# An antibody Fv against leucyl/phenylalanyl-tRNA–protein transferase

The starting design was an antibody Fv with its heavy-chain CDR3 lodged in a pocket of the *Deinococcus radiodurans* leucyl/phenylalanyl-tRNA–protein transferase (aat). Nothing here was made or assayed; all structures and binding effects are predictions.

Target: MLAHMPAARTFLQHPDPLTREIAEGYAGGSFLMDNGDGLRWYGVPGRALVPLTEDAGLHVARRMRRELKHFRPSVDLAFDEVIAGCRGHLPGSPERDGEWISDELVEIYQHLHTTGLAHSFEVWQGDELAGGVLGLALGGAFIAESKFHRLTNGSKAALIHLAEHLDRQGFALLDAQIQNPHLATLGVYEVTDKEYRRLLRRALALDVEL

Starting design: VH: QVQLQESGPGLVKPSQTLSLTCSFSGFSLSTEGVGVGWIRQPSGKGLEWLAYIYWDDDKSYNPSLKSRLTISKDTSKNQVSLKITSVTAADTAVYFCARDLEYDFRGWYKFDYWGQGTLVTVSS VL: DIQMTQSTSSLSASVGDRVTITCRASQGISNYLSWYQQKPGKAVKLLIYKASKLQSGVPSRFSGSGSGTDYTLTISSLQQEDFATYFCQQYYKYPWTFGQGTKLEIK

Predicted starting complex, target first:
Amino acid sequence: MLAHMPAARTFLQHPDPLTREIAEGYAGGSFLMDNGDGLRWYGVPGRALVPLTEDAGLHVARRMRRELKHFRPSVDLAFDEVIAGCRGHLPGSPERDGEWISDELVEIYQHLHTTGLAHSFEVWQGDELAGGVLGLALGGAFIAESKFHRLTNGSKAALIHLAEHLDRQGFALLDAQIQNPHLATLGVYEVTDKEYRRLLRRALALDVEL
Amino acid sequence: QVQLQESGPGLVKPSQTLSLTCSFSGFSLSTEGVGVGWIRQPSGKGLEWLAYIYWDDDKSYNPSLKSRLTISKDTSKNQVSLKITSVTAADTAVYFCARDLEYDFRGWYKFDYWGQGTLVTVSS
Amino acid sequence: DIQMTQSTSSLSASVGDRVTITCRASQGISNYLSWYQQKPGKAVKLLIYKASKLQSGVPSRFSGSGSGTDYTLTISSLQQEDFATYFCQQYYKYPWTFGQGTKLEIK
Repeated sequence: MLAHMPAARTFLQHPDPLTREIAEGYAGGSFLMDNGDGLRWYGVPGRALVPLTEDAGLHVARRMRRELKHFRPSVDLAFDEVIAGCRGHLPGSPERDGEWISDELVEIYQHLHTTGLAHSFEVWQGDELAGGVLGLALGGAFIAESKFHRLTNGSKAALIHLAEHLDRQGFALLDAQIQNPHLATLGVYEVTDKEYRRLLRRALALDVEL
Repeated sequence: QVQLQESGPGLVKPSQTLSLTCSFSGFSLSTEGVGVGWIRQPSGKGLEWLAYIYWDDDKSYNPSLKSRLTISKDTSKNQVSLKITSVTAADTAVYFCARDLEYDFRGWYKFDYWGQGTLVTVSS
Repeated sequence: DIQMTQSTSSLSASVGDRVTITCRASQGISNYLSWYQQKPGKAVKLLIYKASKLQSGVPSRFSGSGSGTDYTLTISSLQQEDFATYFCQQYYKYPWTFGQGTKLEIK
């Protein structure tokens, strides 16, 4: 049974074996995917990190800052819908090629949500779910697993709002795993695997909540 | 059906500006996640990426060429343009445009549709 | 930048042959690799993505394999229309980079 513990130890010592196993893999710097050949642990030599603030390097164009006002953020209000969106299965979301979130991984995320490791971050326009981010909160690290949109700019807005929310909550790390050219335009940068593990270890020592 | 087609001047003199246009159909640059990139291939050599532009007007440039490159889009015309200033013989190549899709953090980002390419020769 | 090397610039083969084309990355790329087919005057065609996944509409005689730094495109029974240039691309670490190509010619 979990007594009061630092946030990362809550999951690393969780009574549920699956939650403990997943937390251990992520705390070690790996991430989980199913690329059609079953669930496997992955790592990258260059880990993509999202700056939490504009001062730290997050680039938010003036037009996008204006548009952010039309997206209202929330946490854990639509977890199943966010997963469906990230799989391209939500009405209004684009279809996705090369899906890595298998049925088995969906069940794992749903389970991790019940134990408090997995979360959804949503953005809304009115009552419409406009986009979101699926991720894991482990100490002061948020591992952003996937994102989606239903409305134009919804996934970009979700990522920017998430970064700002994490900063307000005292998180140290927003992990996007793999760099791409569009993420680079937002100020996303790479660190070596060695540096990532160092940063992660420090983030895991923080006692913060999403 | 997704299709892309490049157009350009064929011949450009050294020191001039090279202007290229990618016209496409079967998708829109107003759709979140959609980008168009420019790639070139000098004769007998490998491919070199030049620039990307995305639905949100965010742009990425090859750092070795950045000071000479300008990419832009006209979403209503389904067009993307690339300008290369101060051209030299080293800019002689076949120029391609290609579609890039960005969905999430671990996606399958690859150029799934390409144009047929347009040859540009820089010669005095 | 990650360099992609295709050590063979040209291959000769006959219709019906099994053909293997190789690509090596300067560091591990965790299967984030695509294979393309290029014919003069035609649009470049994506064949394989994620090292081994067949793009929709590509004949099953094409297959991809490999891991880490070493990757292979295989054509199990070469057809007349397969004579082309083939190149790999990594999309593991920005900037994305390409191999220089392997031209497959009729013997």

HC and LC mark the binder's heavy and light chains, each numbered sequentially; unprefixed residues are the target's.

HC F105 sat among A144, L159, A176 and L183, while HC R106 lay across F31, M33 and W100 and formed a salt bridge with E145. HC E32 hydrogen-bonded to the backbone from N153 to K156, HC D56 and HC D58 paired with K156, and aromatics from both chains surrounded P181.

## The central pocket and CDR-H2

Step 1 introduced HC Y103N + HC F105E, and predicted affinity fell sharply. The glutamate kept to S146 and the K147 backbone, abandoning the phenylalanine's nonpolar partners, while the asparagine lost the tyrosine's contact with P94. A charge in a hydrophobic pocket was the likely problem, though neither mutation was isolated. The starting design remained the parent.

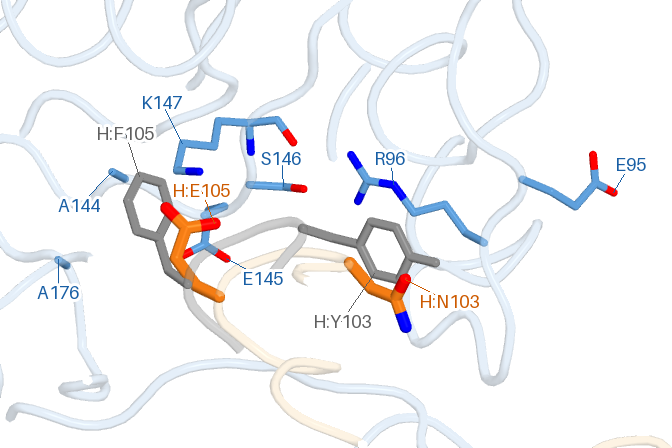
HC F105E and HC Y103N near R96, A144, S146 and K147, with old side chains gray, new ones orange and target residues blue. Here and below, any dashes link polar atoms that lie close in one sampled model; a bond that most other predictions lack is treated as absent in the text.

With HC D58E + HC D100Y in step 2, the modelled interaction got much stronger. The longer acid exchanged its K156 salt bridge for a hydrogen bond to H59 and stayed against T185. The tyrosine reached P181, where the aspartate had lacked a steady partner. Aromatic rings pair well with proline, but either mutation could have supplied the gain. This became the parent.

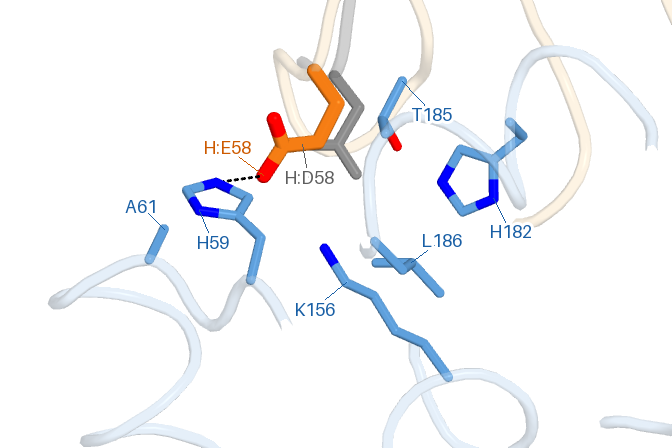
HC D58E with H59, K156, H182 and T185.

## Around P181 and D97

Step 3, HC K110D + LC W96Y, left predicted affinity about level and was not kept. The lysine's salt bridge to D97 disappeared, and the smaller aromatic retained P181 but lost N180. Neither lost contact appeared essential.

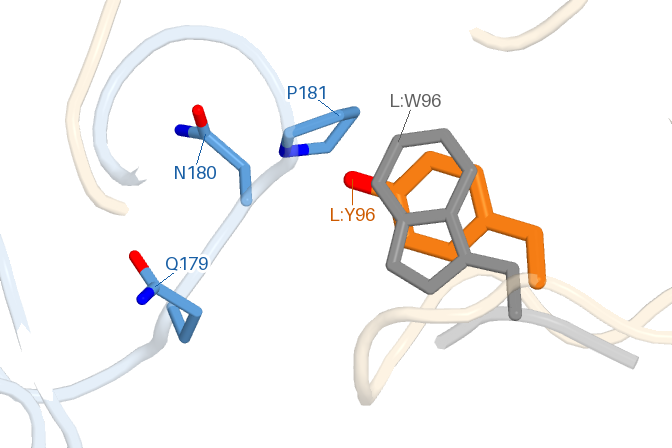
LC W96Y beside Q179, N180 and P181.

Step 4 tried HC Y109P + HC K110D + LC W96Y, with no appreciable change in predicted binding. The proline gave up the tyrosine's contact with N180 and the D97 salt bridge went again, while LC Y96 touched both N180 and P181. New light-chain contacts with D97 and E99 may have compensated. The parent stood.

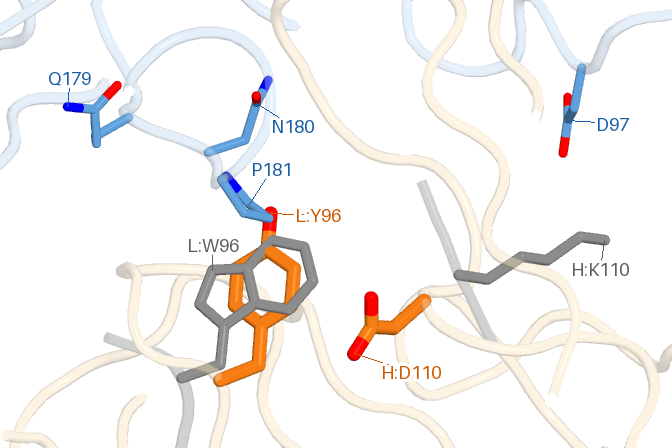
LC W96Y and HC K110D with D97, N180 and P181.

HC D56E + HC K110E + LC Y94W, step 5, was predicted to bind much like the parent and was set aside. HC E56 preserved the bonds to K156 and H182, the charge reversal at HC position 110 switched its salt bridge from D97 to R96, and the tryptophan kept P181 but not Q179.

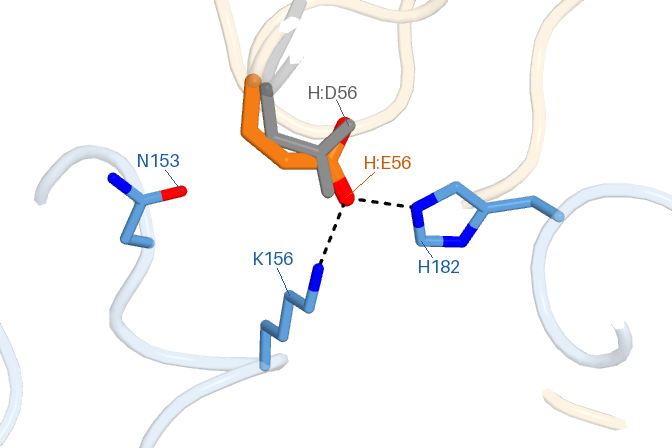
HC D56E beside N153, K156 and H182.

Step 6 made LC W96Y alone, and predicted affinity hardly moved. Tyrosine still rested against P181 without reaching N180, suggesting that either ring suited this spot. The parent was retained.

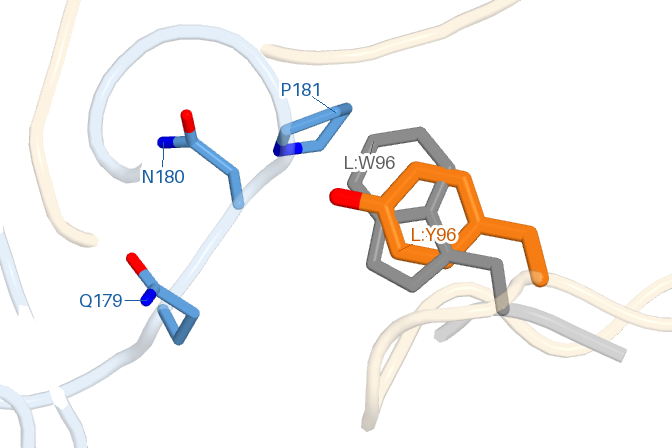
LC W96Y and the target stretch from Q179 to P181.

In step 7, HC D56E + HC Y109P + LC W96Y was predicted to bind more tightly and became the parent. The glutamate held K156 and H182, the proline met D97 where tyrosine had met N180, and LC Y96 stayed on P181. Elsewhere, LC S30 and LC K50 gained contacts with N35. Each mutation had already appeared in a neutral variant, so the benefit may have depended on the combination; the contacts offered no clear cause.

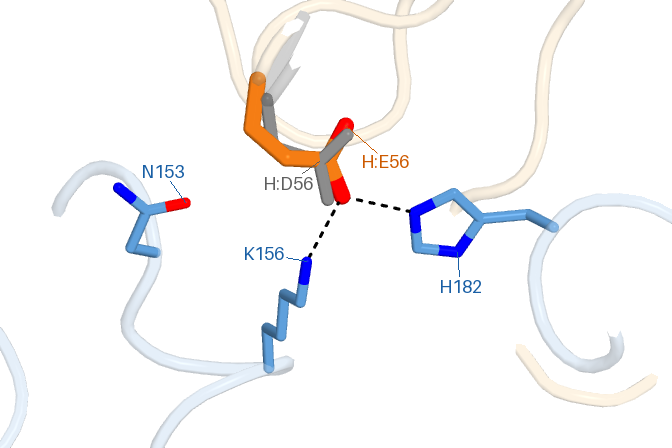
HC D56E with target residues N153, K156 and H182.

Step 8 applied HC Y100D + HC K110E, and the modelled interaction was about as strong as before. Both acids only grazed P181, replacing a tyrosine that had leaned on it and a lysine that by then had no steady partner. That the ring could go hinted that HC D58E mattered more in step 2, although the background differed. Neither mutation was kept.

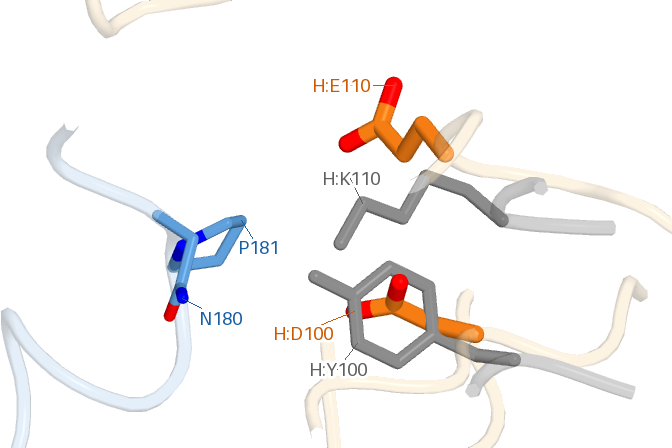
HC Y100D and HC K110E near N180 and P181.

Reverting HC E56D alone in step 9 made little difference to predicted affinity. Aspartate lay less snugly against H182 but kept that hydrogen bond and the K156 salt bridge, so the acid's length seemed unimportant. The parent kept glutamate.

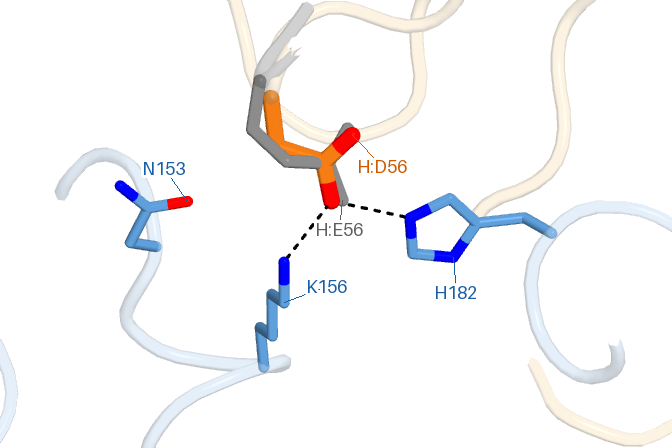
HC E56D beside N153, K156 and H182.

## CDR-H3 and the neighbouring loops

Predicted affinity fell in step 10 with HC E102L + HC R106L, which was discarded. HC L102 stayed near N180 and H182 but lost the hydrogen bond to N180. HC L106 still touched F31 and W100, without arginine's salt bridge to E145 or hydrogen bond to Q177. The pose also shifted, and HC E32 lost bonds to the N153 and G154 backbone. Nonpolar contact apparently could not replace the polar anchoring.

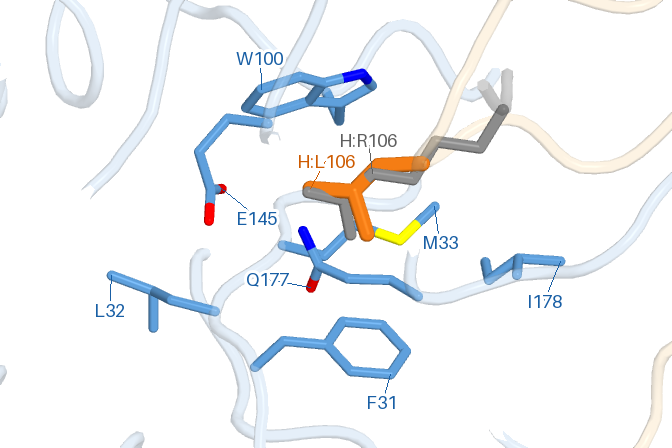
HC R106L among F31, M33, W100, E145 and Q177.

Step 11, HC K110D + LC Y94W, was expected to enhance affinity slightly and was carried forward. The aspartate, replacing an unpartnered lysine, merely brushed P181. The tryptophan covered Q179 and P181 instead of N180 and P181, and HC E102 gained a salt bridge to K147. The broader ring or that new pairing may have helped, but neither mutation was tried alone.

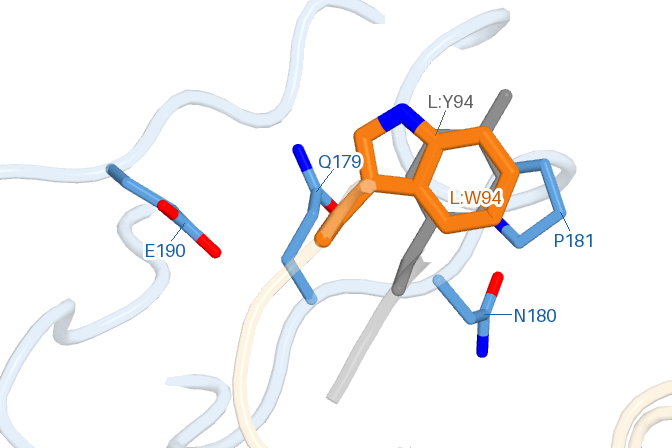
LC Y94W with Q179, N180, P181 and E190.

HC Y103N + HC R106Y, in step 12, was predicted to bind more weakly and was dropped. Asparagine traded contacts with R96 and D97 for a backbone hydrogen bond to K147. HC Y106 preserved the contacts with F31, M33 and W100 and even a hydrogen bond to Q177, but lost the E145 salt bridge and the bond to the L32 backbone. With step 10, this pointed to a need for positive charge, though both steps carried a second mutation.

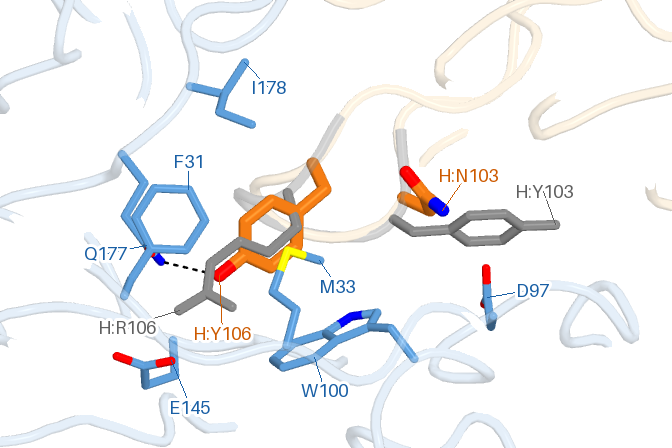
HC R106Y and HC Y103N with F31, D97, W100, E145 and Q177.

Step 13 combined HC E58H + HC F105W + LC Y92H, and predicted affinity was lower. HC H58 hydrogen-bonded to T185 instead of H59, and LC H92 lost the bond to the G43 backbone. The tryptophan gained hydrogen bonds to the A144 and A176 backbone but lost touch with L159 and I178. It may have fitted the pocket less well, though any of the three could have been responsible. The parent was unchanged.

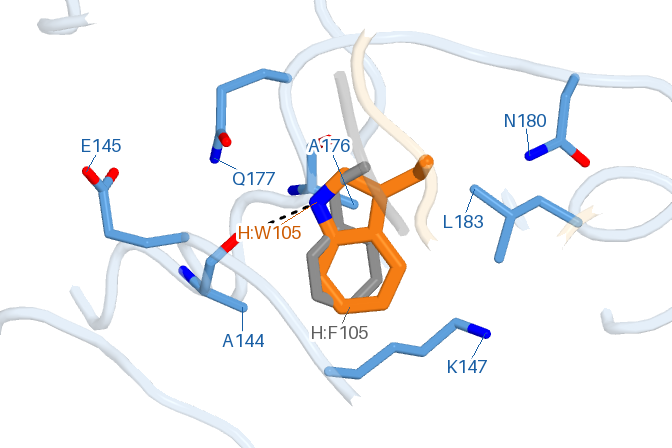
HC F105W among A144, K147, A176 and L183.

In step 14, HC E56D + HC Y100D + LC K50R left predicted affinity essentially unchanged and was not adopted. HC D56 kept K156 and H182, and arginine engaged N35 as lysine had. HC D100 lost the tyrosine's contacts with N180 and H182 and scarcely reached P181, again suggesting that this ring was dispensable.

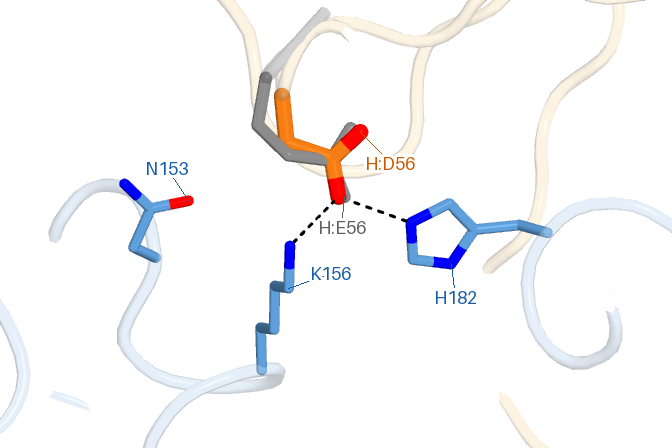
HC E56D with target residues N153, K156 and H182.

## The whole interface

The best design came from step 11 and was predicted to bind far more tightly than the start, with a confidently modelled interface. It carried HC D56E + HC D58E + HC D100Y + HC Y109P + HC K110D + LC Y94W + LC W96Y.

Final design: VH: QVQLQESGPGLVKPSQTLSLTCSFSGFSLSTEGVGVGWIRQPSGKGLEWLAYIYWEDEKSYNPSLKSRLTISKDTSKNQVSLKITSVTAADTAVYFCARYLEYDFRGWPDFDYWGQGTLVTVSS VL: DIQMTQSTSSLSASVGDRVTITCRASQGISNYLSWYQQKPGKAVKLLIYKASKLQSGVPSRFSGSGSGTDYTLTISSLQQEDFATYFCQQYYKWPYTFGQGTKLEIK

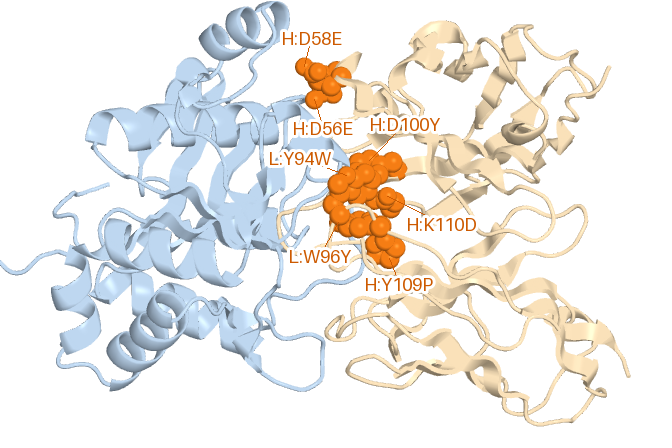
The final complex, with the target pale blue, the binder pale orange and side chains that differ from the start as orange spheres.

The predictions favored keeping the CDR-H3 core: phenylalanine at HC 105 for the hydrophobic pocket, arginine at HC 106 to span F31, M33 and W100 and pair with E145, and probably HC E102 and HC Y103 alongside. Around it, they favored acids: glutamate at HC 58 reaching H59, and either acid at HC 56 for K156 and H182. HC E32, never varied, held the backbone from N153 to K156.

Aromatics at LC 94 and LC 96 suited P181 with some freedom in ring size, while HC 100 and HC 110 tolerated quite different side chains. The changes to avoid, each seen only in combination, were charge or extra bulk at HC 105 and loss of the positive charge at HC 106.